The target is an N-acetyltransferase domain-containing protein from Chloroflexota.

Target sequence: MTRIQYTETDQQGLDLIGALWQKLNEHHKVRSQQFESHYDKMTFEMRKEELLDKSEKGTMRIDLARDVNTGKLVGYCVSTVSRDRQGEIESIYIETDYRRSGIGDSFMKRALRWMDDLSVTKIKLEVGVGNEEVFAFYKLYDFYPRSTILWQVETREADKTG

Starting nanobody, numbered sequentially along the chain: QVQLQESGGGLVQPGGSLRLSCAASGSFDLAFSMGWYRQDPGKGRELVALIFDGGDTDYAGSVKGRFTISRDNAKNTVYLEMSSLKPEDTAVYYCNAYAFTEDDRATSFWGQGTQVTVSS

This is the structural model for those sequences.
Amino acid sequence: MTRIQYTETDQQGLDLIGALWQKLNEHHKVRSQQFESHYDKMTFEMRKEELLDKSEKGTMRIDLARDVNTGKLVGYCVSTVSRDRQGEIESIYIETDYRRSGIGDSFMKRALRWMDDLSVTKIKLEVGVGNEEVFAFYKLYDFYPRSTILWQVETREADKTG
Amino acid sequence: QVQLQESGGGLVQPGGSLRLSCAASGSFDLAFSMGWYRQDPGKGRELVALIFDGGDTDYAGSVKGRFTISRDNAKNTVYLEMSSLKPEDTAVYYCNAYAFTEDDRATSFWGQGTQVTVSS
């Protein structure tokens, strides 16, 4: 019988998620097909700076899921609201053994209630290539693809004119 | 009210070792995480190491293999064993703890800091 304790913190608690974020980044890397090098270059410090920049003069909420029996952190959700009242669900990760136990639903409900309390009505999230199976999950909360961003793969050969 | 008391800092030669300790006192339940941060003058605090009450750890890349974090839950004390010290490890080291409040929020507590100086 798994007991999950949920806790919230703000941007001062970003370091708590570092180890789980590494697992998420590895998941994206191995599924990204042509963009493995992009994820290889990413570090948690780079992501942390990016998140802090996005929430500058805005606000950030971090929800943590902890297995009470083991004391282990098994999931997190990072959400931001910008100064111009745009909400984003930045990152969700749940350990494989803890999926399909309602943690994802709890994270979404906590994040969306928080944004509703802040009167946010424009909410987005991003899904990396190779991870499209999560569309069904996000549809439960009325998220749908609206546009796609394509990046050119770097294939330039070395200049031979020397 | 929670208070964190660091000890163990000092001056050491490159390649040397130090052991930092941080004892928590006051109205302090078991923290779900404790850790060490360090700060150079004019820069922000950076994470050095974290340890959760379940024993999982996380280290900054710059200290992996040289530093070891541990905790004694009975004493509410966290330790940082630092070896193979380098001049770039020179900083003020701060103890940090996260503990739950009654409203499901984690609250951060900080020590006063202890100076570590690695002199070449």

All structures and effects on binding were predicted by computer rather than measured.

The first candidate, L50→P/D58→Q, was predicted to impair binding severely. In the parent, CDR2 residue L50 lay against target D15 and L16, while D58 only grazed that helix. The candidate could not be placed on the target with any confidence. Proline may have distorted the nanobody's strand, though neither edit was tried alone.

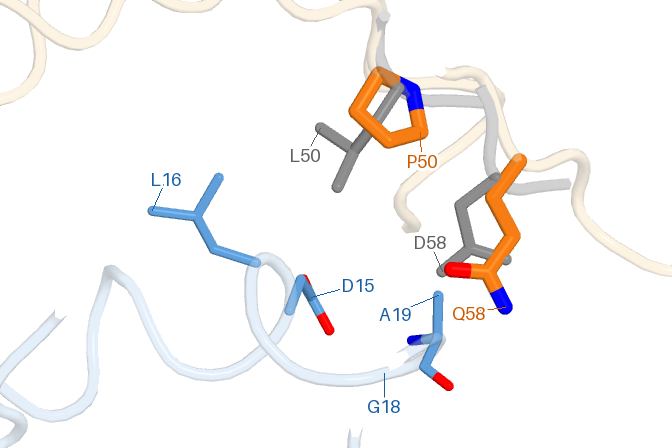
L50→P/D58→Q near target D15, L16, G18 and A19, with old side chains gray, new ones orange and target residues blue. The close-ups each come from a single predicted structure, whose polar contacts are dashed; the discussion ignores those that don't recur across predictions.

A106→Y, in CDR3, was predicted to impair binding. The alanine's backbone had hydrogen-bonded to that of target E8, as neighboring strands do. Tyrosine leaned against target T7 but lost this pairing, suggesting that the ring was too bulky to sit so close to the strand.

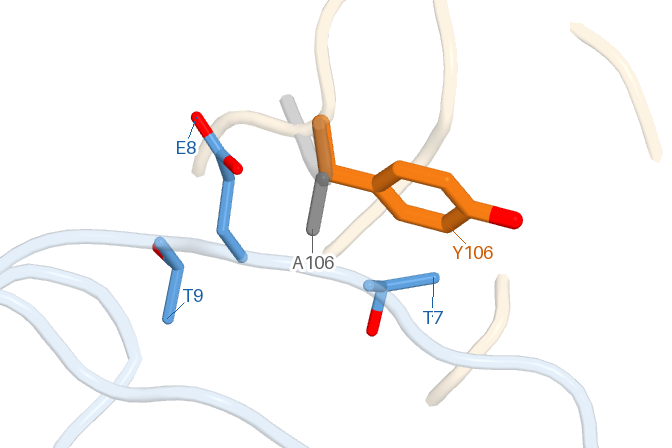
A106→Y beside target T7, E8 and T9.

With G54→H, predicted binding was essentially unchanged. The glycine had brushed target T70 and G71, and histidine settled against G71. Contacts made by the binder's F32, L50 and F100 slipped, perhaps offsetting the gain. The starting design remained the parent.

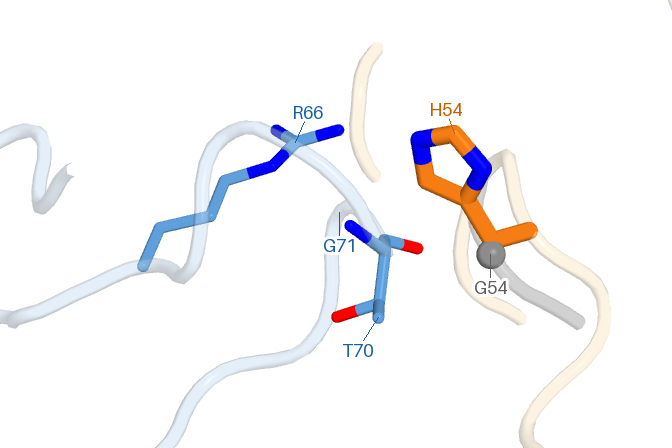
G54→H with target R66, T70 and G71.

L30→T/Y98→M was predicted to improve binding and became the parent. Binder position 30 had no lasting contact before or after. Methionine still covered target G13 and L16 but gave up the tyrosine's hydrogen bonds to the backbone of Q12 and G13. Meanwhile, the binder's T107 and S108 engaged Q12. Which edit helped could not be told from this pair.

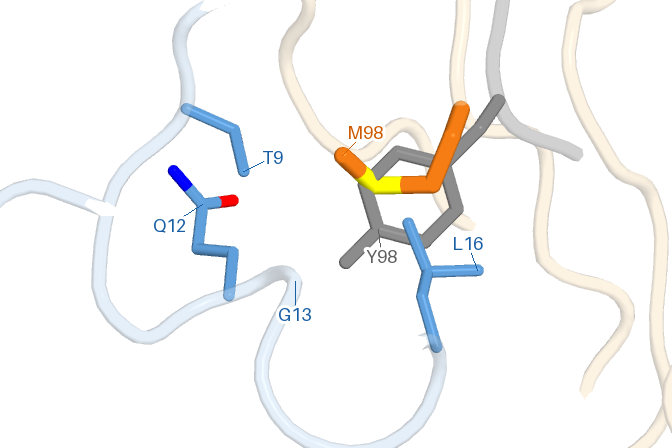
Y98→M among target T9, Q12, G13 and L16.

Next came M98→Y/S108→A, which was predicted to improve binding and was carried forward. The restored tyrosine regained its hydrogen bonds to target Q12 and G13, while binder positions 107 and 108 let go of Q12. The new parent differed from the start only by L30→T/S108→A, so methionine was not needed for a gain. Neither remaining edit touched the target steadily, and the contacts leave their benefit unexplained.

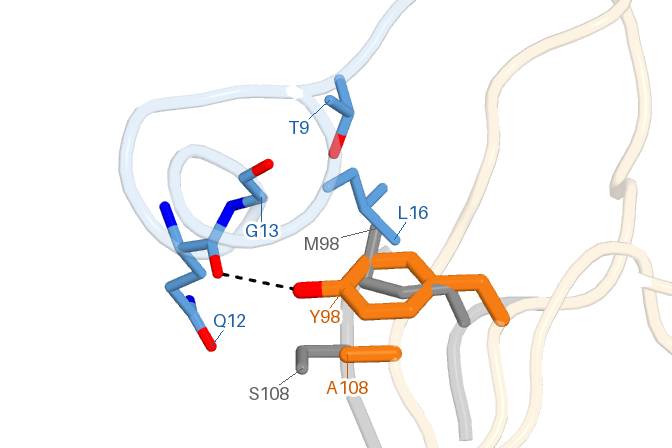
M98→Y/S108→A with target T9, Q12, G13 and L16.

For L50→W/A108→N, the prediction was a sharp impairment of binding. The nanobody moved to a different pose, with tryptophan against target K109 and asparagine hydrogen-bonded to the backbone of target L140. A large ring may not have fitted where leucine had met the target helix, although the asparagine could also have contributed.

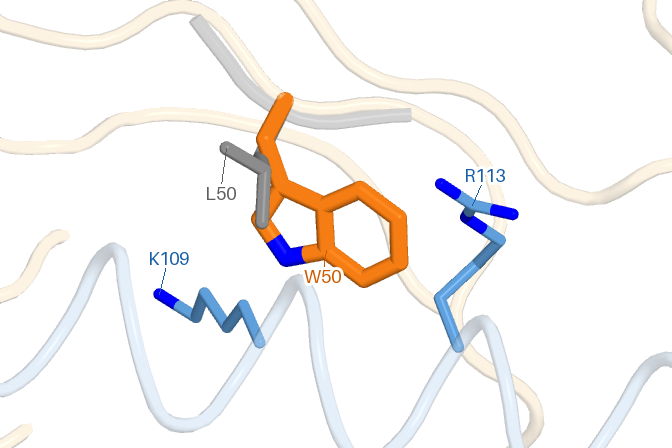
L50→W near target K109 and R113, with the old binder laid onto the new pose.

F52→T/F100→L was also predicted to impair binding greatly. The binder's F52 had rested on target L16 and L73, whereas threonine merely skimmed G71. At position 100, leucine kept target T7 but no longer reached Q5. Losing nonpolar surface at either site could have been responsible.

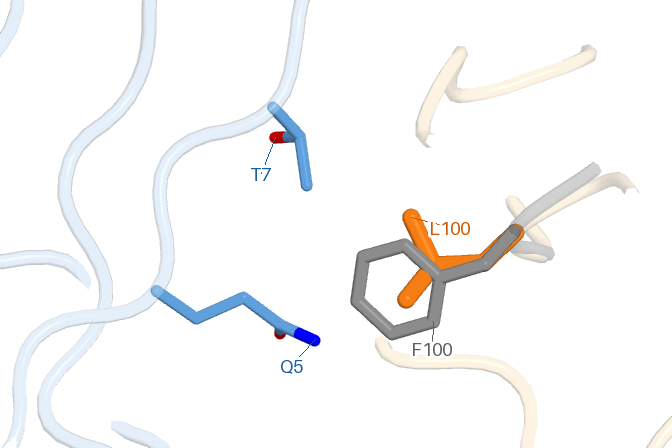
F100→L beside target Q5 and T7.

A106→V was predicted to improve binding, and it joined the parent. Valine preserved the backbone hydrogen bonds to target E8 and T9 and added side-chain contact with T7 and T9. Its compact, branched shape suits a strand, and it probably filled space that alanine had left empty without prying the backbones apart.

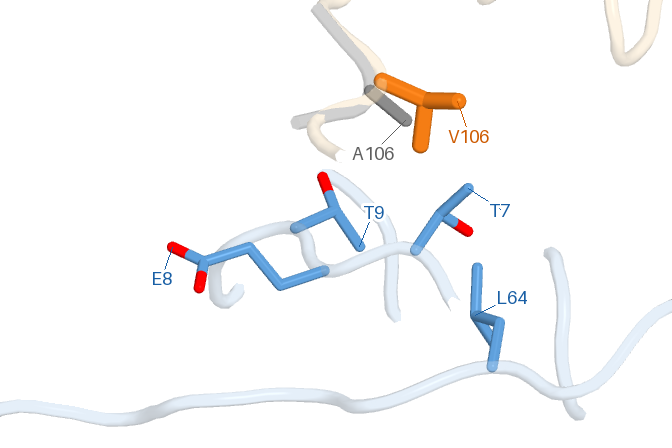
A106→V with target T7, E8, T9 and L64.

A large predicted impairment of binding followed D56→Y/D58→R. Tyrosine lay along target K72, as the aspartate had, but offered no negative charge to that lysine. Arginine traded contact with target A19 for G18 and a hydrogen bond to the backbone of D15. Removing both acidic side chains from CDR2 may have cost more than this bond returned.

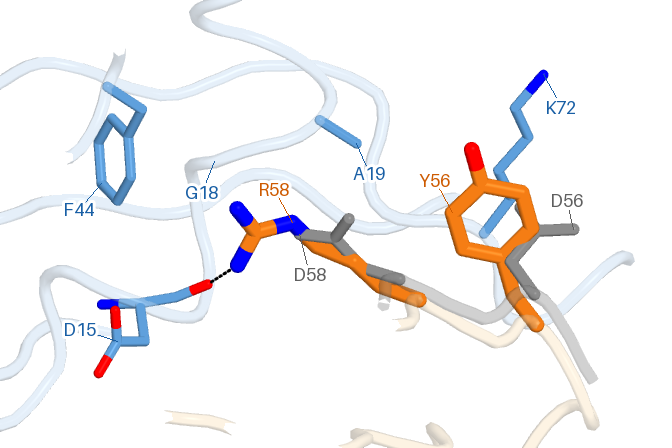
D56→Y/D58→R near target D15, G18, A19 and K72.

The candidate D56→Y/D104→N was predicted to impair binding. This time the tyrosine found no stable partner. Asparagine retained the backbone pairing with target E8 and removed a like charge from its vicinity, but it lost the salt bridge to target R110. Either that loss or the departure from K72 could explain the result.

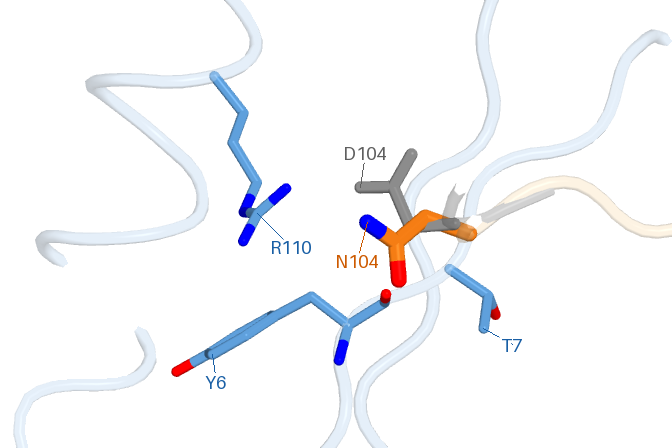
D104→N with target Y6, T7 and R110.

On its own, F52→L was predicted to impair binding. Leucine still touched target L73 but fell short of L16, and a new salt bridge between binder D56 and target K72 did not make up for it. Hydrophobicity alone seemed insufficient here, with the reach of the ring needed to span both target leucines.

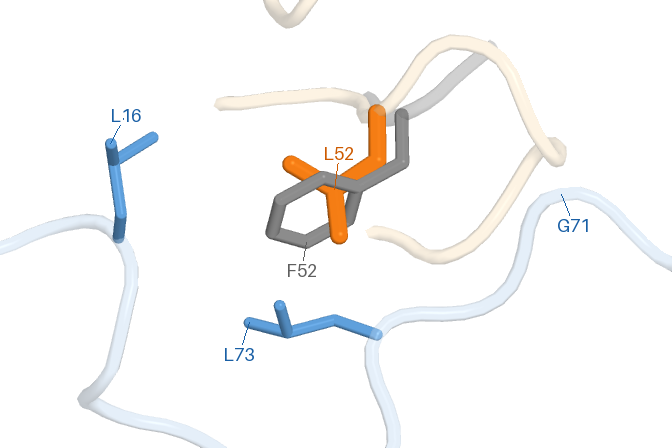
F52→L among target L16, G71 and L73.

Combining G54→H/D56→Y was predicted to impair binding strongly. Histidine met target G71 and tyrosine met K72, but in CDR3, F100 lost target Q5 and V106 lost its side-chain contact with T9. Since G54→H had been neutral in an earlier parent, suspicion fell on the tyrosine, or on crowding between the two rings.

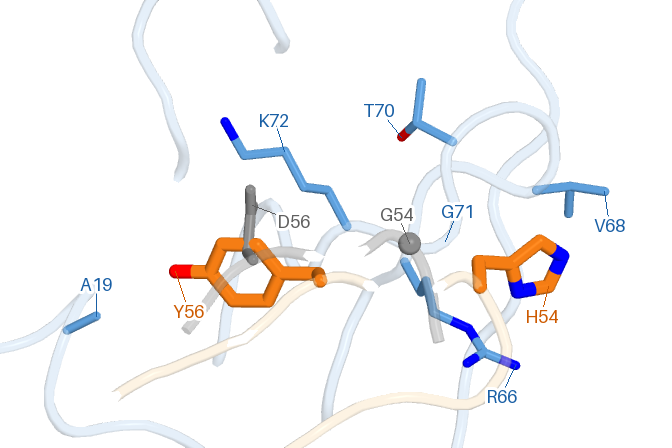
G54→H/D56→Y near target R66, T70, G71 and K72.

With F52→V/D58→Q, binding was predicted to be badly impaired. Valine left target L16 and L73 and only grazed G71, while glutamine shifted from target A19 to G18. The binder's Y98 also lost its hydrogen bond to target G13. This fitted the need for a large side chain at 52, though the glutamine's share was unknown.

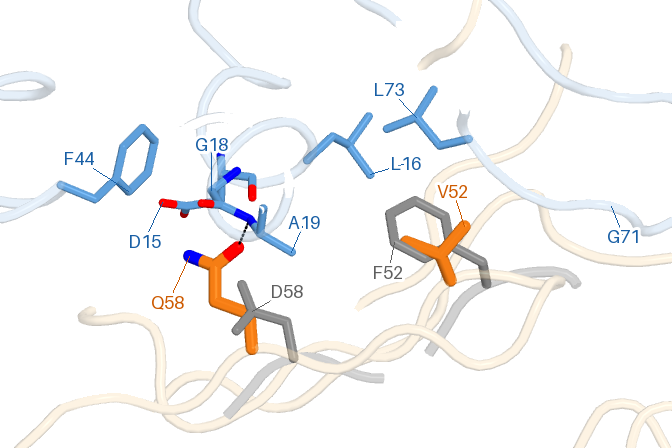
F52→V/D58→Q with target L16, G18, A19, G71 and L73.

V106→L was predicted to impair binding. Leucine held on to target T7 and the E8 backbone, but lost its contact with T9, including the hydrogen bond. Taken with alanine and tyrosine, this suggested a narrow size preference at binder position 106, with valine filling the space and longer side chains disturbing the strand pairing.

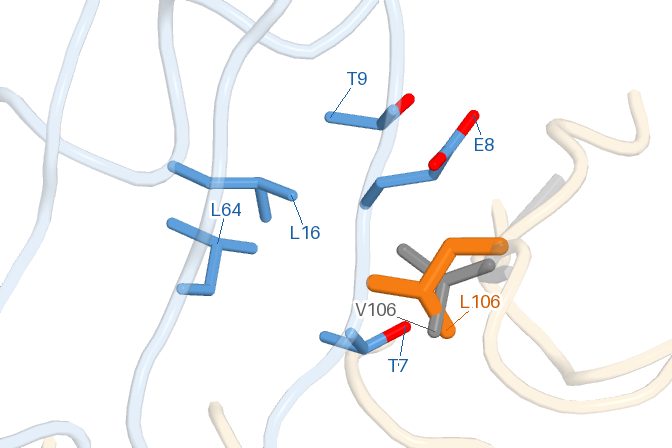
V106→L beside target T7, E8, T9 and L16.

The prediction for F52→V/D104→Q was that binding would be heavily impaired. Neither new residue kept a steady contact. The binder thus lost the ring over target L16 and L73, along with the aspartate's pairing to E8 and salt bridge to R110. Damage at two separate parts of the interface probably added up.

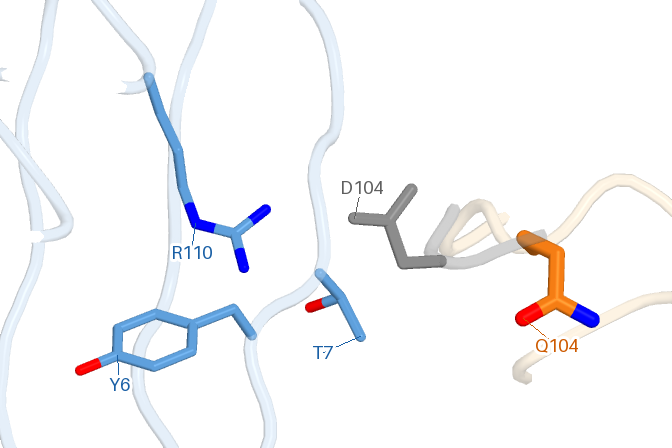
D104→Q near target Y6, T7 and R110.

L50→R/F52→L was predicted to impair binding drastically. In the parent, these residues had covered target D15, L16 and L73, but the candidate had no reliable placement. Arginine might have seemed a natural partner for D15, yet it may have been too long and polar for this spot, compounding the loss already seen with F52→L.

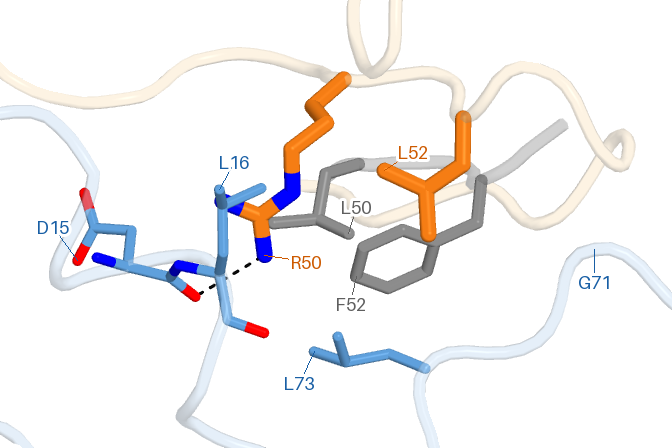
L50→R/F52→L with target D15, L16, G71 and L73.

The best design overall carried L30→T/A106→V/S108→A. It was predicted to improve binding greatly over the start, with a confidently modelled interface.

Final nanobody: QVQLQESGGGLVQPGGSLRLSCAASGSFDTAFSMGWYRQDPGKGRELVALIFDGGDTDYAGSVKGRFTISRDNAKNTVYLEMSSLKPEDTAVYYCNAYAFTEDDRVTAFWGQGTQVTVSS

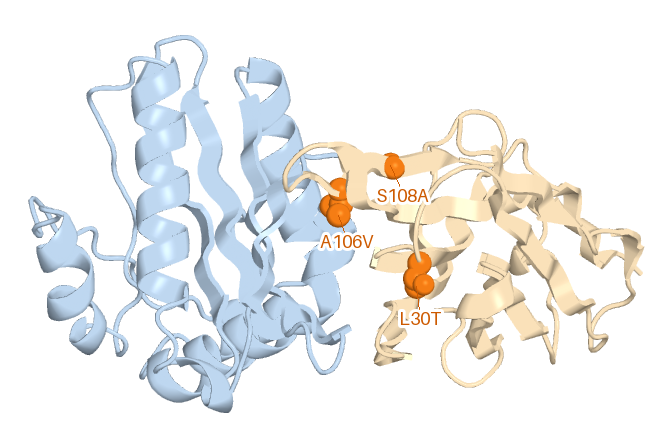
The whole final complex, with the target pale blue, the binder pale orange and the side chains that differ from the start as orange spheres.

For this target, the predictions favor a binder that covers the hydrophobic patch around L16 and pairs with the strand running from T7 to T9. On the patch, binder F52 spanned target L16 and L73, and F32 lay over L16, L64 and R66. Binder Y98 combined ring contact with hydrogen bonds to the target backbone at Q12 and G13, although methionine was tolerated. Along the strand, the predictions favor compact valine at binder position 106, with F100 covering target Q5 and T7.

Around this core, binder Y37, L47 and L50 met target D15. Binder D53, D104 and R105 formed salt bridges with target R66, R110 and E8, respectively, and D56 lay beside K72. These are reasonable to keep, though none was changed in isolation. Threonine at binder position 30 and alanine at 108 were favored together, for reasons the contacts did not reveal.

Most clearly, the predictions argue against shrinking the binder's F52 or going larger than valine at 106. With less certainty, since these edits came in pairs, they also disfavor proline, tryptophan or arginine at 50, leucine at 100, and replacing the aspartates at 56, 58 and 104.